User: The target is a HEAT repeat domain-containing protein from Pseudomonadota.

Target sequence: MLKQDKEDFIAFASGGREHTAQVVQRLNARGLGHFEDHPLSAKLVRQHLGGLISLWNDNPVPGARDWVLQFIADAQIADAQVRPMIREALADKDCPFLPTVLYTMGTAPALFEDCGDLLFALASHPDHEVRWRVAYFISKVRNRSESMVRAIHLLKLDRYDTTQVYVRACGVS

Starting binder sequence: MTYDEILAAIKRLSPEQFRALRRAARRIMREIGVSPGFNLNDPEDLATFLLHLLERARDTDDPELKRAVRAFFRFFRKLTA

Modelled complex:
């Protein structure tokens, strides 16, 4: 874990709301894959989960919610406290970070077994990057609801090979 | 290339070759602006990303994106030869 990354994360998760825009800009400037190469500790992220939830609820600046989910997903936080934010985002078909939401759900699929109706609604989403990630998430669920099974049957008709990889992983003929 | 062919090729890589492929995947992801939503440390997710690149290149009219994906797969084929 890089020292500056720890400081920026703490500033993001526990700093004053007026500074959040500046911290988000610094986080964005690091680029894709930075925290995969230089991960934060899961203990540090979990220690600040309350601050991350507050940022989600306050939604103080563009990009804050996306970073909240990225940190939770990268640290693989399996905590019921994240359920309300995930359900809120899934219910918004125009949410610009639905792929991140669906990826985050996949790190703790047992927490979201009751999201079948929301997932079925997204199975016809116009963006194929959302659709294949619906199949991806359902492929990780042990106790699939009837709505999840219906979603997979709809996704069998999808023209993208990426979607079919995860439809096949579900084992539904 | 099919998903199964891509995954098999990735699984034959040494740890050093796998890291090189992952770095190249991150570079092209940045270049074309694809949402990361993958764990590129996982060979199955990396194979899915490579398949996604082929689909993007097939479906796009952008010659720069086509060139970037072709260059990436030239590297991938040399790496996995």
């Amino acid at each position: 874990m890089l020292k500056q990354d720890k400081e920026d994360f703490i500033a993001f998760a526990s700093g004053g709301r007026e500074h959040t825009a500046q911290v988000v800009q610094r986080l964005n400037a690091r680029g894709l894959g930075h925290f995969e190469d230089h991960p934060l500790s899961a203990k540090l992220v979990r220690q600040h989960l309350g601050g991350l939830i507050s940022l989600w609820n306050d939604n103080p600046v563009p990009g804050a919610r996306d970073w909240v989910l990225q940190f939770i997903a990268d640290a693989q936080i399996a905590d019921a406290q994240v359920r309300p934010m995930i359900r809120e985002a899934l219910a918004d078909k125009d949410c610009p970070f639905l792929p991140t939401v669906l990826y985050t759900m996949g790190t703790a699929p047992a927490l979201f077994e009751d999201c079948g109706d929301l997932l079925f609604a997204l199975a016809s989403h116009p963006d194929h990057e959302v659709r294949w990630r619906v199949a991806y998430f359902i492929s990780k669920v042990r106790n699939r609801s009837e709505s999840m099974v219906r979603a997979i049957h709809l996704l069998k008709l999808d023209r993208y090979d990426t979607t079919q990889v995860y439809v096949r992983a579900c084992g539904v003929s | 290339m099919t998903y199964d062919e891509i995954l098999a090729a990735i699984k034959r890589l040494s740890p050093e070759q796998f890291r090189a492929l992952r770095r190249a995947a991150r570079r092209i992801m940045r270049e074309i602006g694809v949402s990361p939503g993958f764990n590129l440390n996982d060979p199955e997710d990396l194979a899915t990303f490579l398949l996604h690149l082929l689909e993007r290149a097939r479906d796009t009219d952008d010659p720069e994106l086509k060139r970037a994906v072709r260059a990436f797969f030239r590297f991938f084929r040399k790496l996995t030869a």

All structures and binding effects here are computed predictions, with no experimental measurements behind them.

Does G37D reduce the binder's affinity for the target?

Advisor: Yes, predicted affinity decreases. Gly37, in a binder loop, only grazes the target's Tyr103 and Arg133. Aspartate rests against Tyr103 and forms a salt bridge with Arg133, while the binder's His52 trades packing for a hydrogen bond with target Glu129. The new contacts look favorable, but may not repay the cost of stripping water from a charged group.

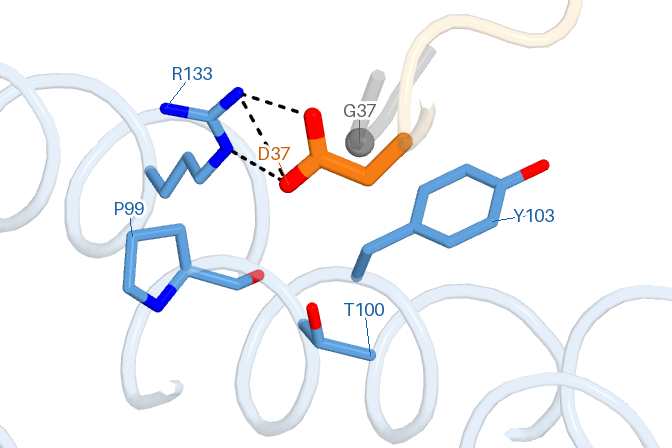
G37D near target Tyr103 and Arg133, with the old side chain in gray, the new one in orange and target residues in blue. The close-ups each come from a single predicted structure, whose polar contacts are dashed; the text goes by what most predictions agree on, which may be fewer bonds.

User: Evaluate how D45Q compares with the current lead.

Advisor: It probably matches the lead, which is still the starting design. Asp45, on the binder's third helix, brushes target Tyr136 and Tyr166. The longer glutamine hydrogen-bonds to Tyr136, and binder His52 bonds to target Glu129. These bonds may merely replace ones to water, and the swap is not kept.

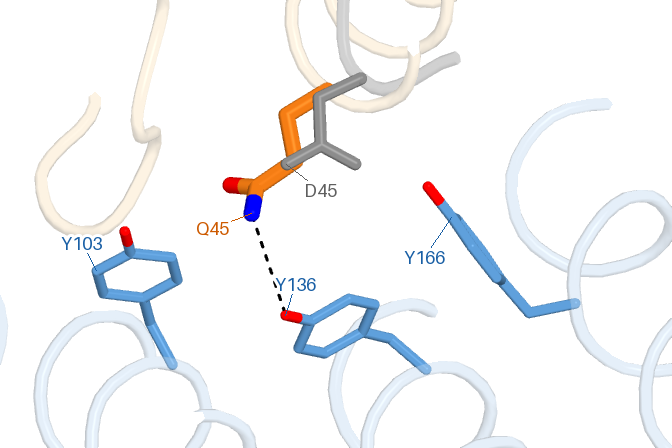
D45Q with target Tyr103, Tyr136 and Tyr166.

User: Consider E55P. Does it raise, lower or preserve binding?

Advisor: It lowers predicted binding sharply, leaving no reliable model of the complex. Glu55, on the third helix, lies against target Tyr160 and Asp161. Despite Asp161's like charge, it hydrogen-bonds to the backbone of Asp161 and Thr162 and to the Thr162 side chain. Proline cannot supply those bonds and tends to kink helices, and either effect could be responsible.

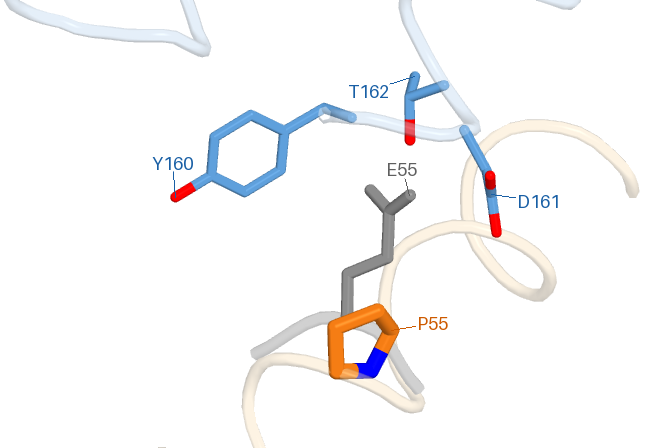
E55P laid onto the earlier design's pose, with target Tyr160, Asp161 and Thr162.

User: Does L51T reduce affinity?

Advisor: Yes, modelled affinity drops. The binder's Leu51, a helical turn before Glu55, packs against target Asp161. Threonine keeps that contact, and binder His52 gains a hydrogen bond to target Glu129, so the contacts alone don't explain the drop. Threonine is shorter, more polar and less suited to a helix, which may make for a poorer fit.

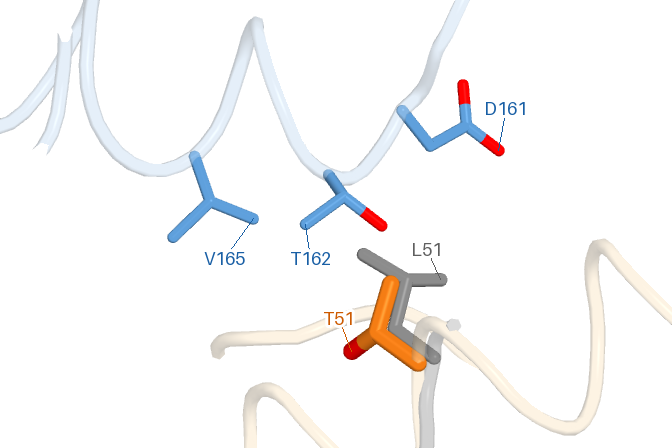
L51T with target Asp161, Thr162 and Val165.

User: How does L51Y compare with the current lead?

Advisor: It probably underperforms by a wide margin. Where the binder's leucine sits against target Asp161, tyrosine yields no dependable bound arrangement. Its large, rigid ring may not fit there. Taken with threonine, this suggests a preference for a medium-sized nonpolar side chain.

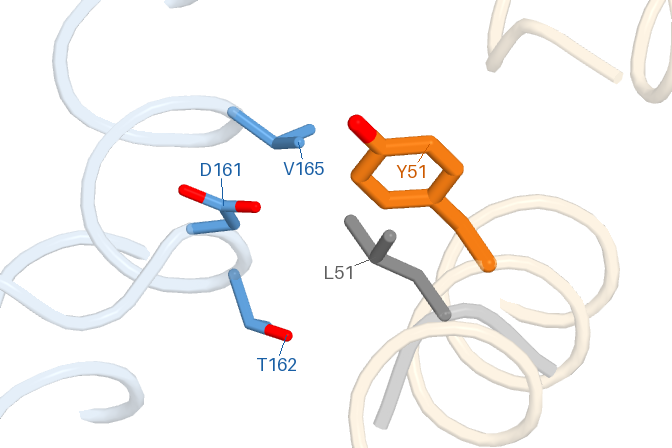
L51Y with target Asp161, Thr162 and Val165.

User: Consider G37A. Is binding raised, lowered or preserved?

Advisor: Raised, by prediction, and this mutant becomes the current lead. Glycine hardly reaches the target, whereas alanine nestles against target Thr100 and Tyr103 and its backbone hydrogen-bonds to Arg133. Elsewhere, binder Leu51 and Glu55 gain packing with target Thr162, and binder Asp59 with target Tyr160. A methyl group plausibly fills a small gap and steadies the loop without bringing aspartate's charge.

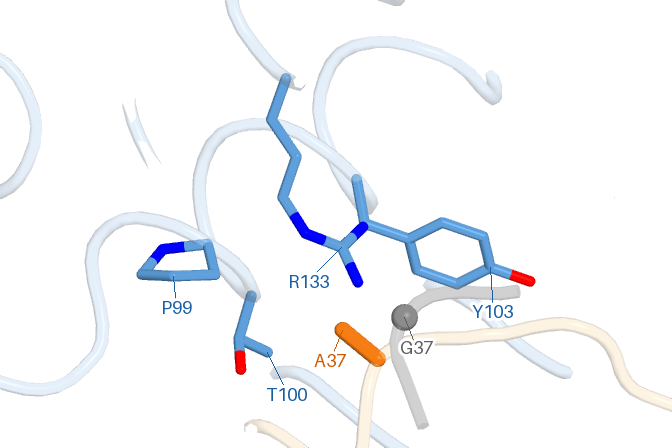
G37A with target Pro99, Thr100, Tyr103 and Arg133.

User: Do R26K, A37M and F38Y together reduce affinity?

Advisor: Yes, affinity is expected to fall, so the G37A design stays ahead. On the binder's second helix, Arg26 lies along target Leu32 and Gly33 and pairs with Glu36, while lysine has only a salt bridge to Asp37. Met37 keeps alanine's contacts and also reaches target Gln70. Tyr38 rests on target Trp132, as phenylalanine does.

Binder Pro36 also loses touch with target Leu32, and binder His52 bonds to target Glu129. Thinner packing around Leu32 could be the cost, but no single swap can be blamed.

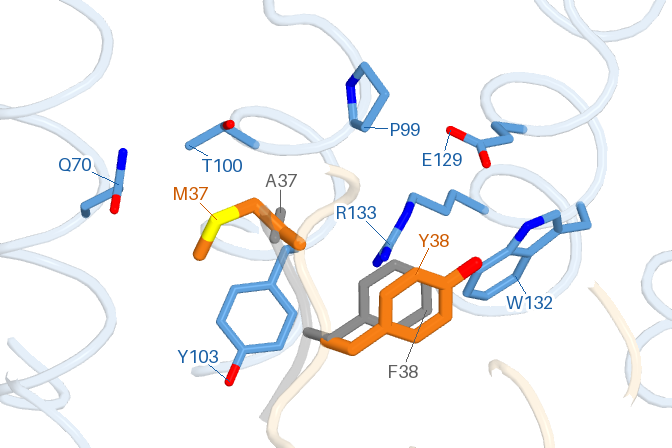
A37M and F38Y with target residues including Gln70, Thr100, Tyr103, Trp132 and Arg133.

User: Evaluate T48M against the current lead.

Advisor: It probably performs about equally and is not adopted. Thr48, on the third helix, touches target Trp132 and Tyr166 and hydrogen-bonds to Tyr166. Methionine gives up the bond but extends its packing to Thr162 and Val165, while binder Ala37 picks up target Pro99. Broader nonpolar contact seems to offset the lost bond.

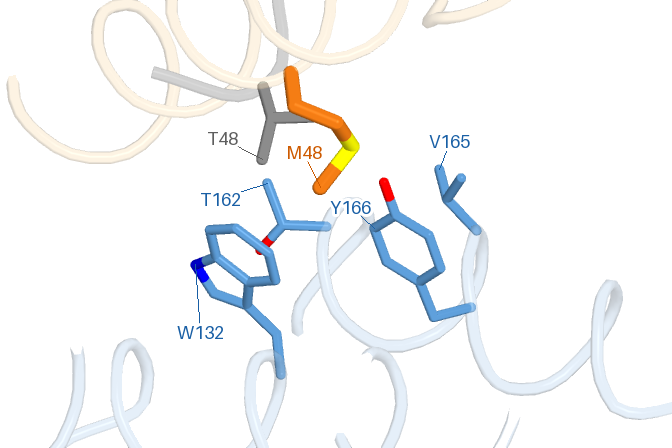
T48M with target Trp132, Thr162, Val165 and Tyr166.

User: Consider L40K, N41Q and D59F together. Do they raise, lower or preserve binding?

Advisor: They lower computed binding greatly, and the mutant has no trustworthy placement on the target. In the lead's loop, Leu40 hydrogen-bonds through its backbone to target Glu36, which Asn41 just brushes. On the third helix, Asp59 packs against and hydrogen-bonds to target Tyr160. Phenylalanine cannot make that bond, and a charge at 40 might unsettle the loop, but the effects cannot be separated.

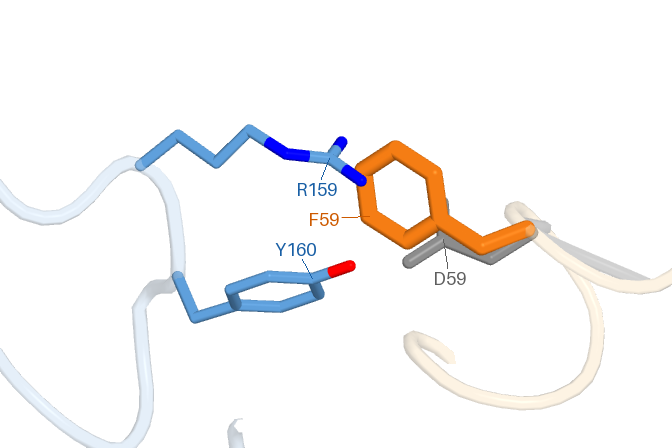
D59F laid onto the earlier design's pose, with target Arg159 and Tyr160.

User: Does R22Y reduce affinity?

Advisor: No, predicted affinity seems steady. Arg22, on the second helix, forms a salt bridge with target Asp37. Tyrosine hydrogen-bonds to the same residue and leans against it, while binder Asn39 loses its packing with target Tyr103. A neutral donor apparently serves about as well as a positive charge here. The lead keeps arginine.

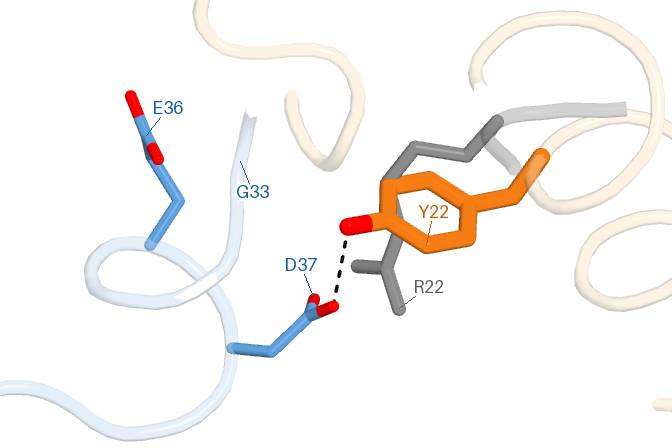
R22Y with target Gly33, Glu36 and Asp37.

User: How does H52S measure up to the current lead?

Advisor: It probably outperforms the lead and takes its place, with G37A retained. His52, on the third helix, packs against target Glu129, whereas serine only skims target Thr162. The contacts don't account for the gain. Removing a bulky ring may relieve crowding or spare Glu129 from being partly buried.

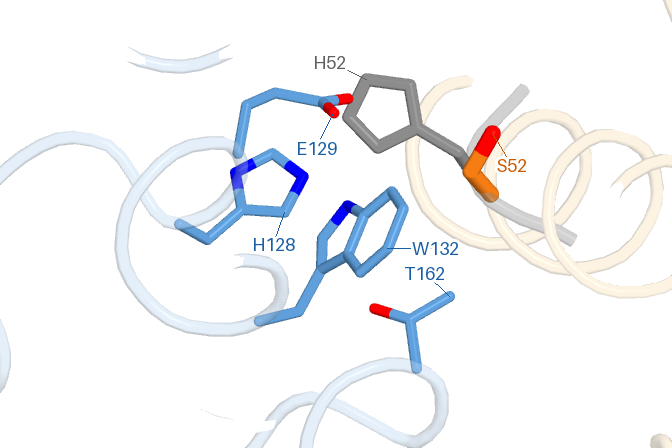
H52S with target His128, Glu129, Trp132 and Thr162.

User: What does L40F do to binding: raise, lower or preserve it?

Advisor: It preserves predicted binding, and leucine stays. Both residues hydrogen-bond to target Glu36 through the binder's backbone, which needs no particular side chain. The phenyl ring adds packing against Glu36, but binder Arg58 comes near the similarly charged target Arg159. These changes may cancel, or both may be minor.

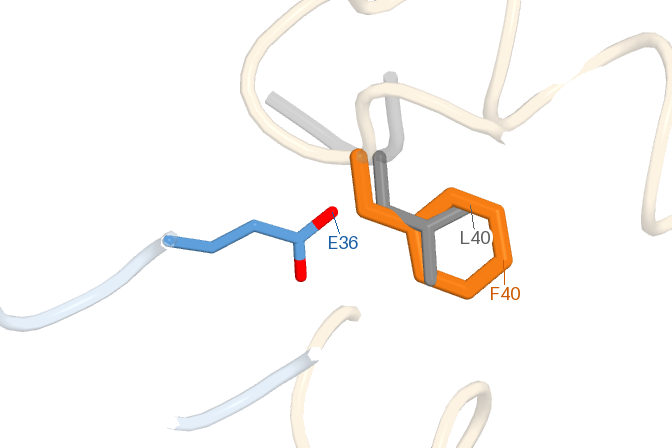
L40F with target Glu36.

User: Does D45Q reduce affinity now that the lead carries G37A and H52S?

Advisor: No, computed affinity again holds steady. The binder's aspartate makes only glancing contact with target Tyr103 and Tyr136, and glutamine once more hydrogen-bonds to Tyr136. The same result in both backgrounds suggests that this bond adds little, and Asp45 remains.

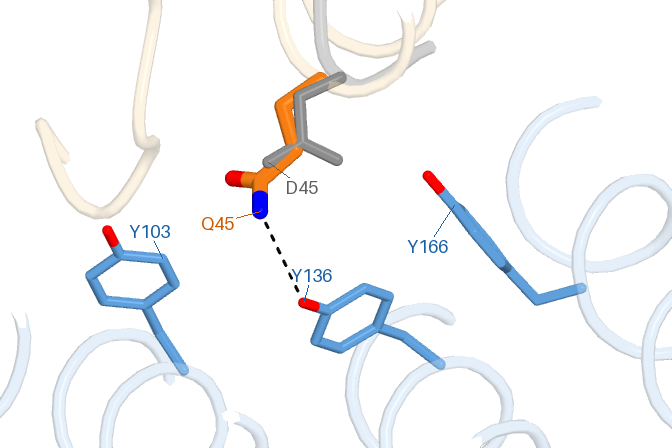
D45Q with target Tyr103, Tyr136 and Tyr166.

User: Evaluate the combination of Y3V, L40Y and R58Q against the current lead.

Advisor: It probably falls far short. On the first helix, Val3 touches target Val165 just as tyrosine does. Tyr40 packs against target Glu36 but lacks leucine's backbone hydrogen bond. On the third helix, Arg58 grazes target Asp161, while glutamine makes no lasting contact.

Binder Phe38 also loses its packing with target Trp132, and binder Leu51 and Glu55 lose theirs with target Thr162. New hydrogen bonds from binder Ser35 and Ser52, to target Thr100 and Glu129 respectively, apparently fail to compensate. The binder seems to sit differently, though which swap shifts it is unclear.

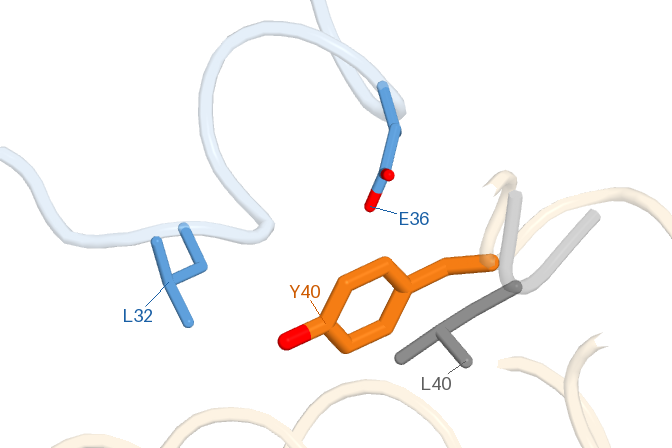
L40Y with target Leu32 and Glu36.

User: Consider L51Q. Does it raise, lower or preserve binding?

Advisor: It lowers modelled binding steeply. The lead's Leu51 sits against target Asp161 and Thr162, and glutamine scarcely reaches either. Its polar amide likely prefers water to this spot. Threonine, tyrosine and glutamine all fare worse than leucine, suggesting that both shape and nonpolar character matter.

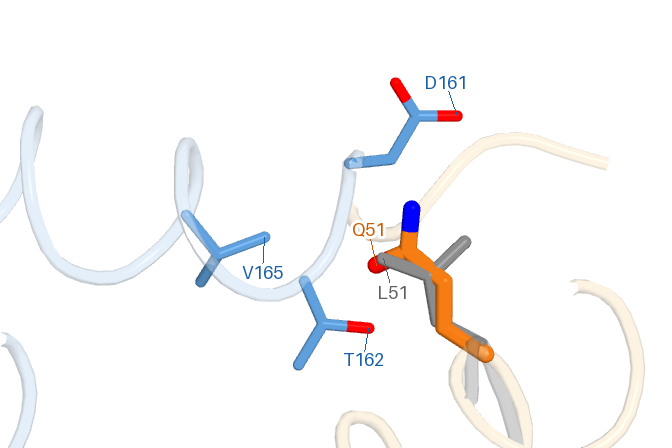
L51Q with target Asp161, Thr162 and Val165.

User: Do T48M, F49V and L53A together reduce affinity?

Advisor: No, predicted affinity increases, and all three swaps join the current lead. Met48 again exchanges threonine's hydrogen bond to target Tyr166 for packing across Trp132, Thr162, Val165 and Tyr166. Positions 49 and 53, also on the third helix, have no sustained target contact before or after. In the loop, binder Val34 now packs against target Glu129 and the backbone of binder Ser35 bonds to it, while binder Asn39 loses packing with target Tyr103.

Smaller side chains at 49 and 53 may let the loop settle differently. T48M alone makes little difference in the earlier lead with His52, so the credit goes to the combination.

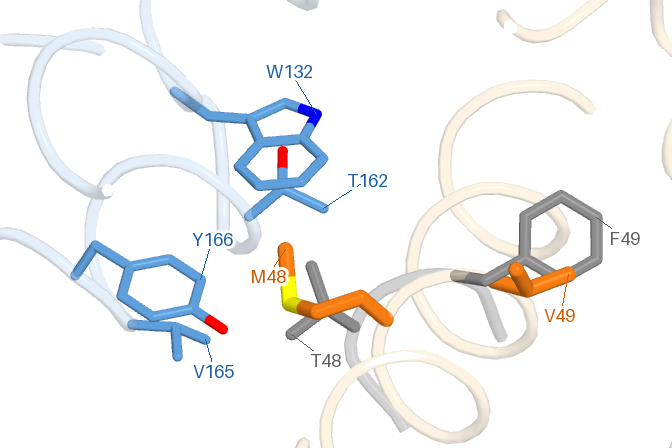
T48M and F49V with target Trp132, Thr162, Val165 and Tyr166.

User: Evaluate how K78R compares with the current lead.

Advisor: It probably matches the lead and is not carried forward. Position 78 is on the binder's fourth helix, where neither lysine nor arginine makes lasting contact with the target. The swap also conserves the positive charge, which fits the unchanged prediction.

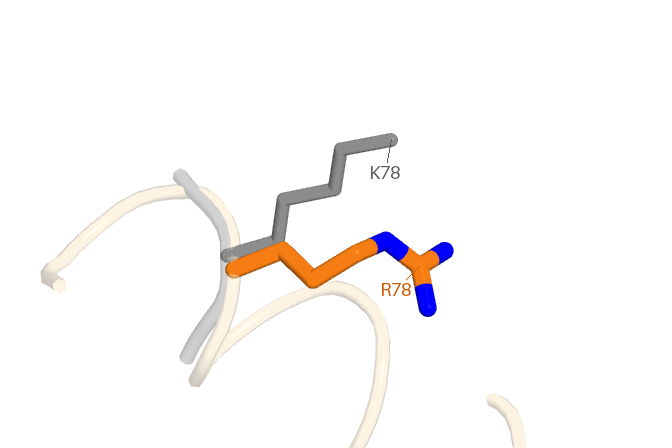
K78R, with no target residue close enough to be drawn.

User: Which design comes out best overall?

Advisor: The one carrying G37A, T48M, F49V, H52S and L53A. It is predicted to bind far better than the starting design, and its interface is modelled with confidence.

Its sequence is: MTYDEILAAIKRLSPEQFRALRRAARRIMREIGVSPAFNLNDPEDLAMVLLSALERARDTDDPELKRAVRAFFRFFRKLTA

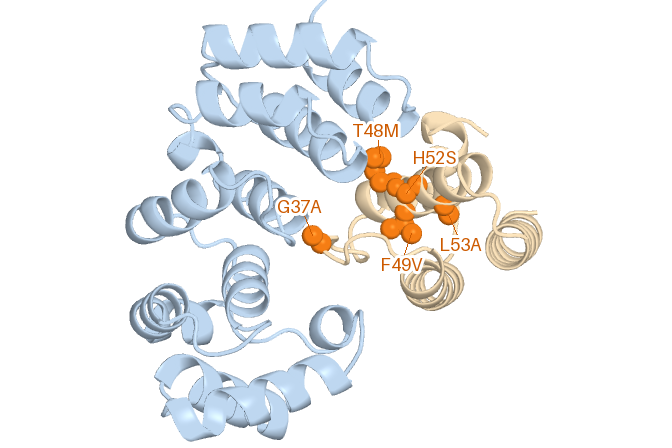
The whole final complex, with the target in pale blue, the binder in pale orange and side chains that differ from the start as orange spheres.

User: What does this target want from a binder?

Advisor: The predictions favor a third helix with nonpolar Leu51 against target Asp161 and Thr162, and Glu55 hydrogen-bonding to the backbone of those same residues. Small serine is preferred to histidine at 52. Position 48 accepts threonine or methionine on the patch around target Trp132 and Tyr166, with the best design combining methionine with smaller residues at 49 and 53.

In the binder's loop, they favor small, uncharged Ala37 against target Thr100 and Tyr103. The best model also has aromatic Phe38 on target Trp132, and backbone hydrogen bonds from binder positions 35, 37, 39 and 40 to target Glu129, Arg133, Tyr103 and Glu36, respectively.

Complementary charges complete that interface. Binder Arg22 and Arg26 meet the acidic patch of target Glu36 and Asp37, while binder Arg56, Arg58 and Asp59 pair with target Glu129, Asp161 and Arg159. Of these, only Arg22 is swapped alone, and tyrosine does about as well.

The predictions argue against proline at 55, polar or bulky replacements at 51, and aspartate at 37. They also caution against combinations that loosen packing on target Leu32, Trp132 or Thr162. An added hydrogen bond or salt bridge does not by itself improve predicted binding, and the fit of the side chain appears to matter more.